# Substitutions in a minibinder against a Nocardia DUF4254 protein

The surface covered by this binder, on a DUF4254 domain-containing protein from Nocardia, was a largely helical patch of aromatic and aliphatic side chains bordered by charged residues and loops. The 79-residue minibinder lay across it with two helices. Every effect reported here rests on how a structure prediction model rated the interface, so structures and outcomes alike were computed, not measured.

Target sequence: MDEFVPPTALQRFRTGHEAGVARQIALPSARELVSALFGRHVAAHPLSRWACQLADLHDPQADPGHVSAAQICDLVHEIDLWIELHVPQHRLGAALHTETLGTVIDHIAATQNRIHAELSGWHGSDCPPLRAAWHRLAELVDSYDDLVHDVVRGVRRLPAPARGG

Starting binder sequence: DDEEDEFLEEAYKYTKKKLRLVKRYEKALEEEIESDEDKEEIEKDLSHMQKMIDWIKGVVEELKEERKLRKLKKKEEER

This is the structural model for those sequences.
Amino acid sequence: MDEFVPPTALQRFRTGHEAGVARQIALPSARELVSALFGRHVAAHPLSRWACQLADLHDPQADPGHVSAAQICDLVHEIDLWIELHVPQHRLGAALHTETLGTVIDHIAATQNRIHAELSGWHGSDCPPLRAAWHRLAELVDSYDDLVHDVVRGVRRLPAPARGG
Amino acid sequence: DDEEDEFLEEAYKYTKKKLRLVKRYEKALEEEIESDEDKEEIEKDLSHMQKMIDWIKGVVEELKEERKLRKLKKKEEER
């Protein structure tokens, strides 16, 4: 029931890979994800669009009673189903990563929202929460790029989507 | 269409605001570096922030060019 049919995204990702296999799709870089989060509504890749939706759910201005862990879990699950369908993970001996890619993307979206909230309230003084959120985002960005690089090369694999909703 | 123009304008304003806020924080951190405390850690933070600023600048430029192209298209249609 998903209406995400970007006009050229699938074609672009397919033609950009040397392997040439029609089933392999490029994953966005951390730069692409973070750029989408900053720009909102300009992302072509479905993972970047889902990241923006996760960021909306983490918005601290939202009524806490309107946002539930179930909504976040559903989006993470959608991301992980998409990954399982479109990203081959079949190399023998690949090390199993501890988190699903949907969970990793959720961490990035949530941390970006925390930075935005802290910046909006920041008055020029020392702000340890803002400093901590930047450190966290930098770590997540580097880890994401490493993970995606390893998954594409077959050195690491991702856990299966969680059962049940 | 008009809905795409509205989303584009909103995205442009949003991204410029974020860029402005991040640049202000970066300047504040540069002033903290004069303190001997945590100088190496602050330099790491500044390096990451500069990378993010470059990414945001790229997004602002993309949005700016898209706005410009849509304005030219509208001018041609009104003629």

At the outset, binder helix 1 ran past target F38, L119 and W122, while helix 2 covered target V34, W134 and V141. Each variant was built from and compared with the reference, meaning the best design so far. All substitutions were in the binder.

## 1. D45->S

D45, in helix 2, formed a salt bridge with target R131 and a hydrogen bond to target H135. With serine there, the modelled interface deteriorated. S45 only grazed R131, and probably cost both polar interactions without offering any packing in return.

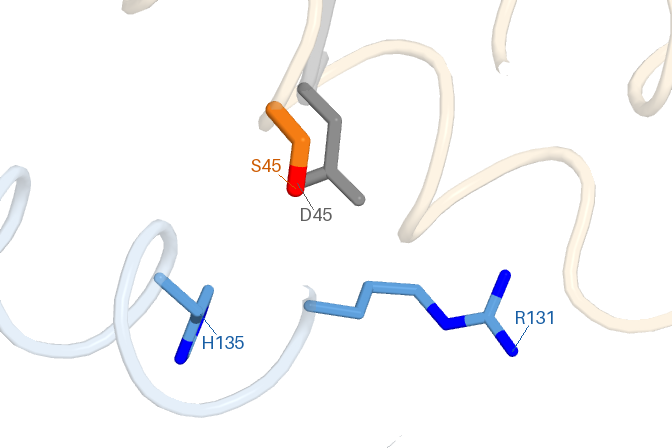
D45->S beside target R131 and H135, with the old side chain gray, the new one orange and target residues blue. Throughout, dashed lines are the polar contacts of just the one model drawn; the text counts only contacts that most of the models share.

## 2. A11->V

A11, in helix 1, made only faint contact with target G39. Valine left the modelled interface essentially unchanged, and the reference stayed. V11 packed against G39, but binder Y14 lost its packing and hydrogen bond with target R40, which may have cancelled the gain.

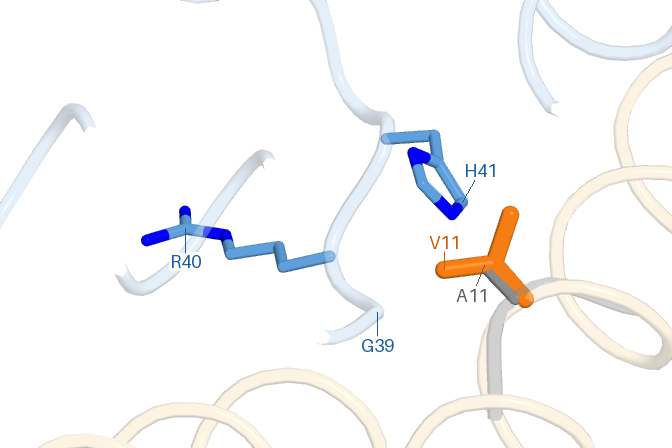
A11->V near target G39, R40 and H41, with the old binder superimposed on the new pose.

## 3. M52->V

M52 reached from helix 2 to target W134, L137 and V141. The substitution was computed to be favorable, and this variant became the reference. V52 kept W134 but otherwise packed against target V34 and F38, while binder H48 gained contact with W134 and L137. A compact, branched side chain may have fitted this hydrophobic spot better and left room for its neighbor.

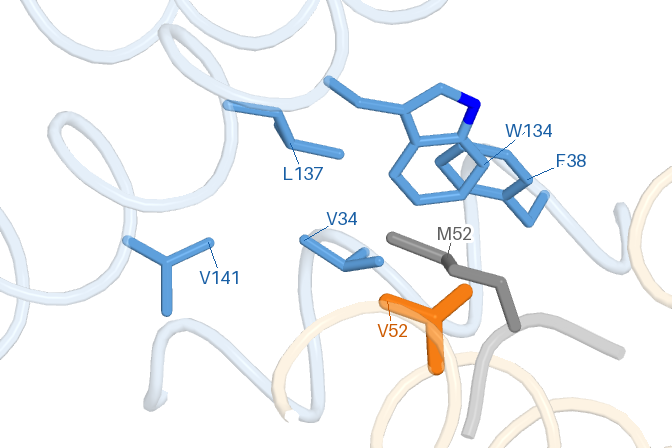
M52->V among target V34, F38, W134, L137 and V141.

## 4. R24->E + D36->G + I42->D + E62->H

Binder R24 rested on target W122, loop residue D36 formed a salt bridge with target R131, I42 packed against that same arginine, and E62 brushed target H41. Together the substitutions made no appreciable difference to the modelled interface and were not kept. E24 hardly reached W122, and G36 and H62 had no stable contacts. D42 took over the salt bridge to R131, perhaps offsetting the losses.

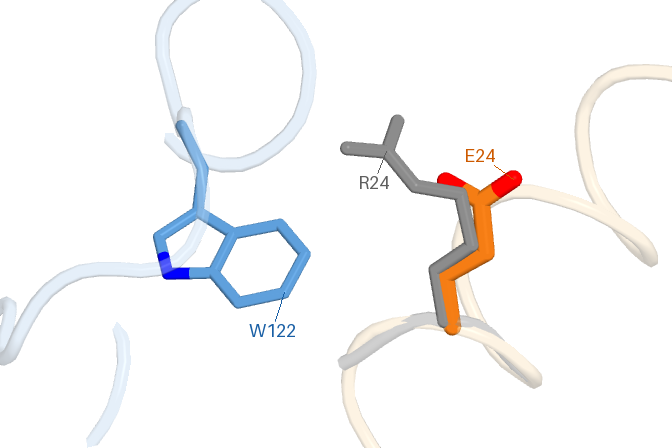
R24->E next to target W122.

## 5. V22->F + Y25->N + A28->L + V52->L

Binder V22 and V52 both touched target F38 and W134, with V52 also reaching V34. Y25 lay against target L119, W122, L130 and W134, and A28 against W122. The modelled interface deteriorated sharply, and no reliable binding pose emerged. Removing the tyrosine ring and enlarging three small residues could each have spoiled the fit, but their effects could not be separated.

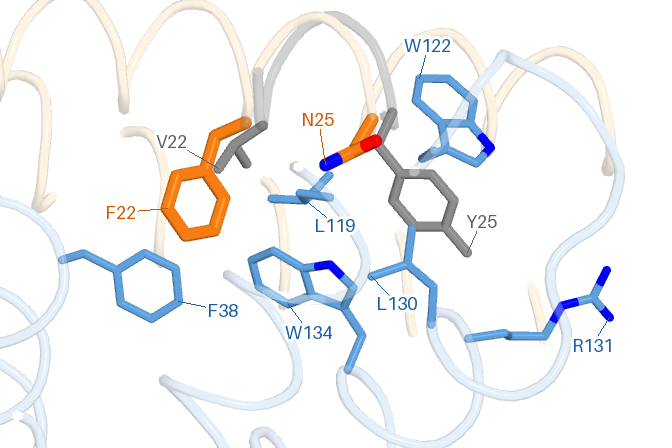
Y25->N and V22->F, superimposed on the earlier design's pose, near target F38, L119, W122, L130, R131 and W134.

## 6. Y25->P

Here helix 1 residue Y25, with its contacts to target L119, W122, L130 and W134, was replaced alone. Proline was computed to be strongly unfavorable, leaving the binder's placement uncertain. It lacks both the aromatic ring and the backbone NH that a helix needs for hydrogen bonding, so lost packing and a distorted helix were both plausible causes.

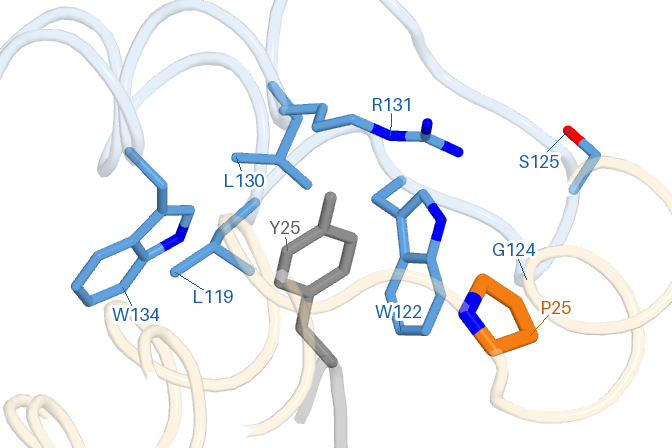
Y25->P, superimposed on the earlier design's pose, near target L119, W122, L130, R131 and W134.

## 7. K17->V + V52->D

K17, in helix 1, touched target F4, and V52 sat against target V34, F38 and W134. This pair caused a large deterioration in the modelled interface, with no dependable pose. Burying a carboxylate among nonpolar side chains is costly, which made D52 the likelier cause, although it was not tested alone.

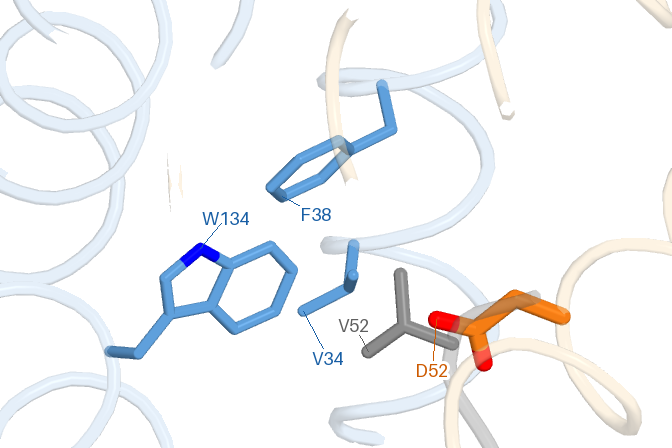
V52->D, superimposed on the earlier design's pose, among target V34, F38 and W134.

## 8. F7->Y + E41->N + H48->E + E62->S

Binder F7 touched target A9, E41 hydrogen-bonded to target H135, H48 packed against target W134, L137 and A138, and E62 skimmed target H41. The combination was computed to be unfavorable.

The pose shifted. Y7 hydrogen-bonded to the backbone of target R40, but N41 lost H135 and S62 had no lasting contact. E48 kept only A138 and lay near the like-charged target D142, which formed a salt bridge with binder K51. Lost packing and charge repulsion may have outweighed the new polar contacts.

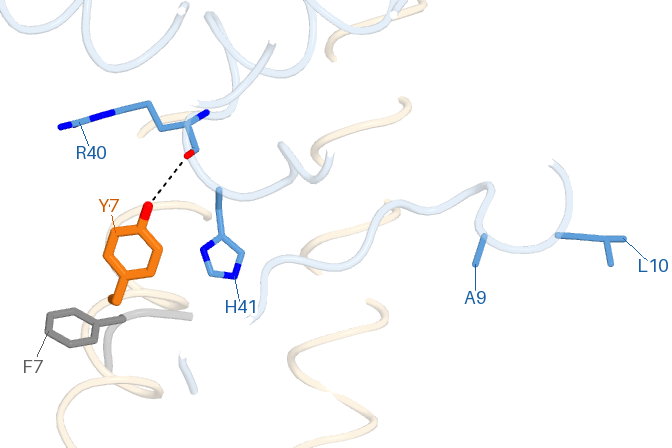
F7->Y near target A9, L10, R40 and H41.

## 9. A11->I

A11, just within reach of target G39, was this time changed to isoleucine. The modelled interface deteriorated severely, and the binder could not be placed with confidence. Since valine had been tolerated, the space beside this target loop may have been too tight for one more carbon.

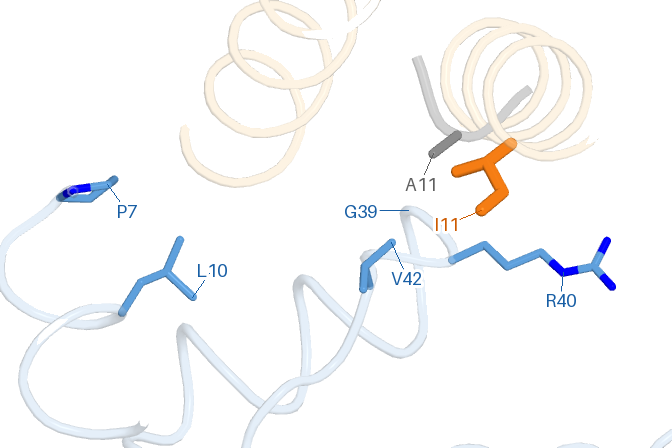
A11->I near target P7, L10, G39, R40 and V42.

## 10. Y14->H + E32->I + E41->Y + W55->I

Binder Y14 lay against target F4, P7 and R40, and W55 against target R31 and V34. E32 formed a salt bridge with target R131 while sitting near the like-charged D126, and E41 hydrogen-bonded to target H135. The set was computed to be highly unfavorable and gave no trustworthy pose. Shrinking two large aromatic residues may have removed too much packing, though no single substitution could be blamed.

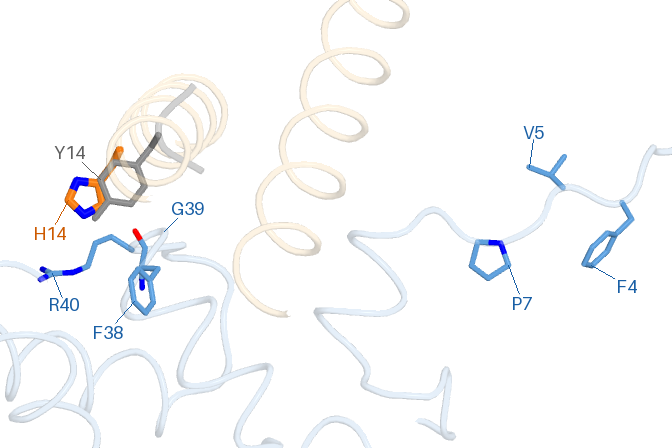
Y14->H near target F4, V5, P7, F38, G39 and R40.

## 11. E41->M

E41, in helix 2, both packed against and hydrogen-bonded to target H135. Methionine was computed to be neutral and was not carried forward. M41 preserved the packing without the hydrogen bond, suggesting that this bond contributed little.

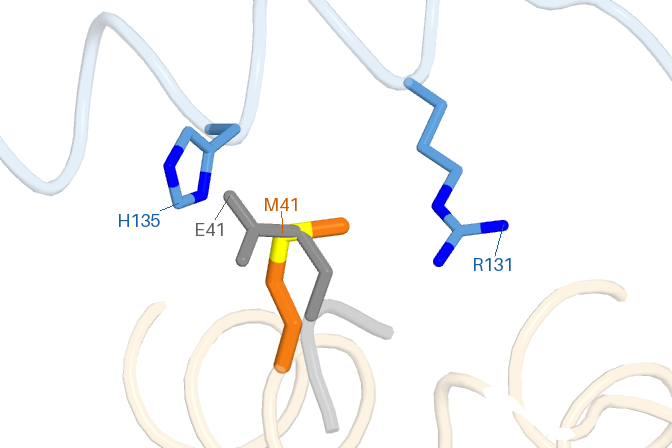
E41->M beside target R131 and H135.

## 12. K18->E + W55->F

K18, in helix 1, touched target H116, while W55, in helix 2, covered target R31 and V34. The modelled interface deteriorated markedly. E18 packed against target F38 and H116 and hydrogen-bonded to the latter, whereas F55 kept R31 but lost V34. An acid beside F38 or the smaller ring could have been responsible, but the contacts did not explain so large a drop.

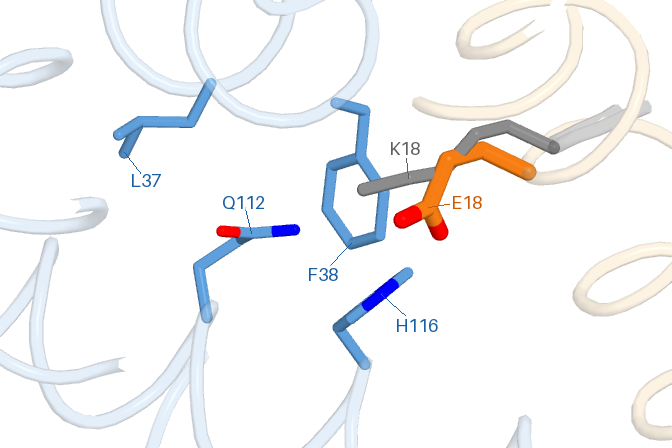
K18->E among target L37, F38, Q112 and H116.

## 13. H48->F + E66->A

Binder H48 lay on target W134, L137 and A138, and E66 made marginal contact with target F13. The modelled interface improved, and both substitutions entered the reference. F48 retained the histidine's contacts and added target V141, while A66 had no stable target contact. A larger, nonpolar ring plausibly suited this hydrophobic surface, although the pairing left the credit uncertain.

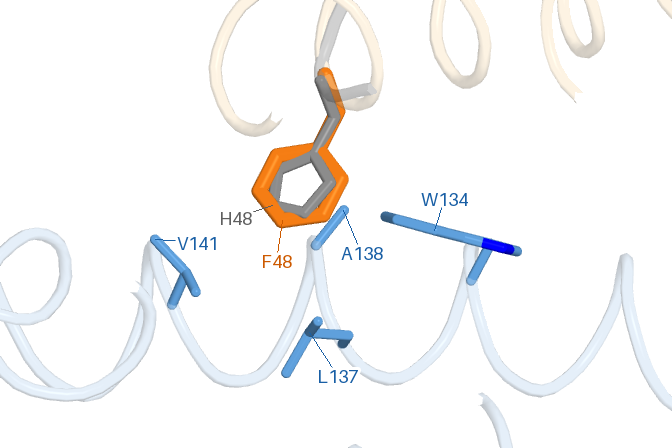
H48->F against target W134, L137, A138 and V141.

## 14. K18->M

In the current reference, K18 packed against target F38 and hydrogen-bonded to target H116. Methionine was computed to be favorable and was carried forward. M18 packed against both residues, and nearby binder Y14 gained contacts with them as well as a hydrogen bond to target R40. The site probably preferred a long, uncharged side chain, consistent with the earlier result for the variant containing E18.

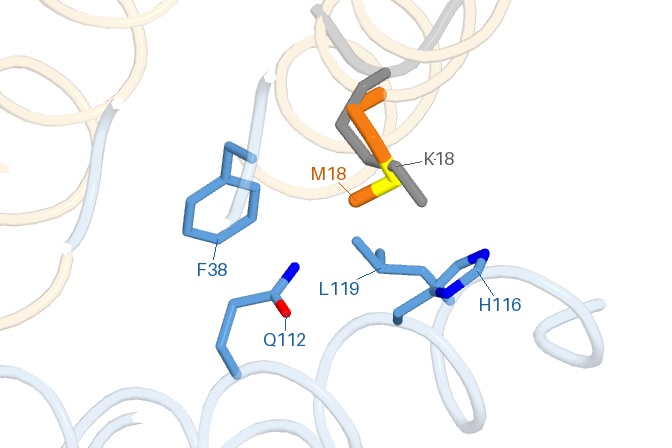
K18->M among target F38, Q112, H116 and L119.

## 15. L21->F + D36->E + F48->I + V52->E

Binder L21 touched target L119, and D36 now had no persistent contact. F48 spanned target W134, L137, A138 and V141, while V52 met target F38 and W134. A steep deterioration of the modelled interface followed, and no convincing pose remained. As in variant 7, an acid at position 52 was a likely culprit, though losing the ring at position 48 or crowding position 21 could have contributed.

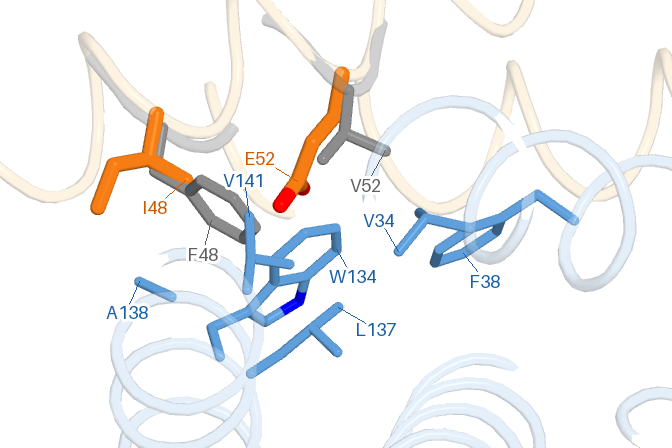
F48->I and V52->E, superimposed on the earlier design's pose, near target V34, F38, W134, L137, A138 and V141.

## 16. M49->W

M49, in helix 2, packed against target W134. Tryptophan was computed to be very unfavorable. W49 still touched W134 but gained no new partner, and binder D45 lost its salt bridge with target R131. The rigid ring may have crowded a spot that flexible methionine fitted, though the contacts alone did not account for the size of the effect.

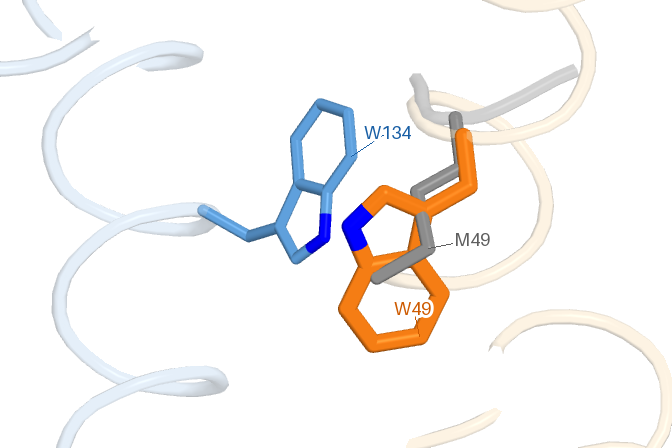
M49->W against target W134.

## 17. F7->M + E32->K + D45->V + L63->Y

Binder F7 and L63 had no stable target contacts, and E32 only grazed target R131. D45 held its salt bridge to R131 and its hydrogen bond to target H135. With all four replaced, the modelled interface improved, making this variant the reference.

M7 brushed target V42, and K32 formed a salt bridge with target D126. V45 packed against target W134 and H135, while Y63 lay on target H41 and hydrogen-bonded to the backbone of G39. Unlike serine in variant 1, valine supplied packing in place of the lost polar contacts. Any of these gains may have mattered, as none was isolated.

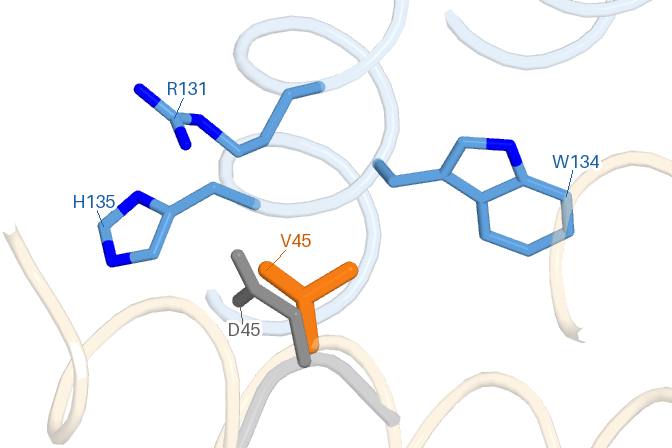
D45->V beside target R131, W134 and H135.

## 18. E41->Y

E41 now simply packed against target H135. The modelled interface held steady with tyrosine, so the reference was retained. Y41 touched both R131 and H135 on the target, while binder Y14 lost a hydrogen bond to target Q112. Together with the methionine result, this suggested a tolerant position.

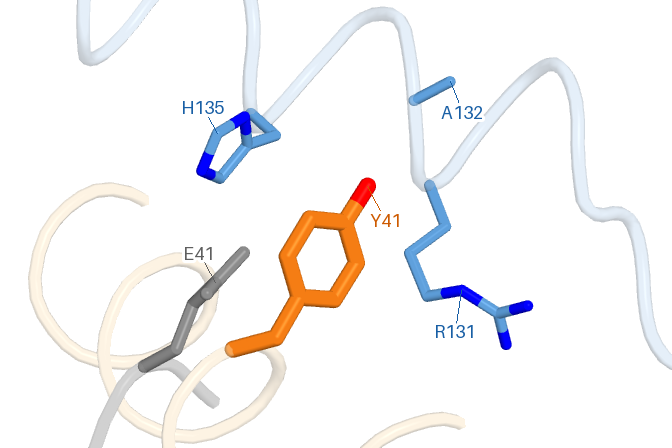
E41->Y beside target R131, A132 and H135.

## The resulting design

Variant 17 was the best design overall, with a confidently modelled interface that was greatly improved over the start. It carried F7->M + K18->M + E32->K + D45->V + H48->F + M52->V + L63->Y + E66->A.

Final binder sequence: DDEEDEMLEEAYKYTKKMLRLVKRYEKALEEKIESDEDKEEIEKVLSFMQKVIDWIKGVVEEYKEARKLRKLKKKEEER

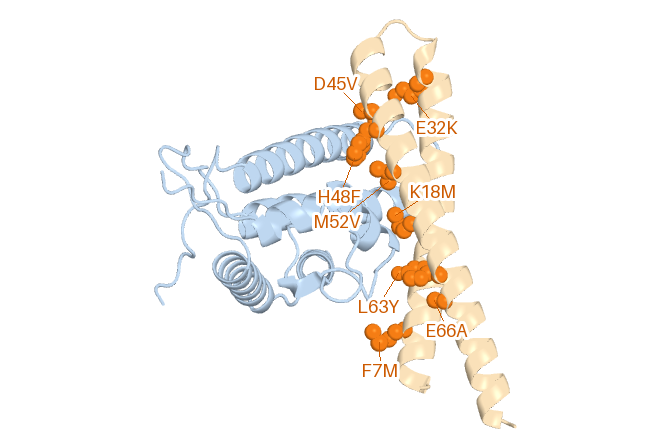
The final complex, with the target pale blue, the binder pale orange and side chains that differ from the start as orange spheres.

## What this target wants from a binder

The predictions favored well-fitted nonpolar side chains around target F38 and W134. The clearest evidence, from single substitutions, was for compact valine at binder position 52 and uncharged methionine at 18. Phenylalanine at 48, covering target W134 through V141, was favored as part of a pair. Binder V22 and M49 completed the packing on W134, and the aromatic Y14, Y25 and W55 appeared worth keeping, since every variant that replaced one fared far worse.

Around this core, the predictions favored a combination that included lysine at 32 facing target D126, valine at 45 against target W134 and H135, and tyrosine at 63 by the target G39 loop. Position 41 accepted glutamate, methionine or tyrosine about equally.

The predictions argued against isoleucine at 11, proline at 25, serine at 45 and tryptophan at 49. Acids at 18, 48 and 52 also looked best avoided, although they were only tested alongside other substitutions.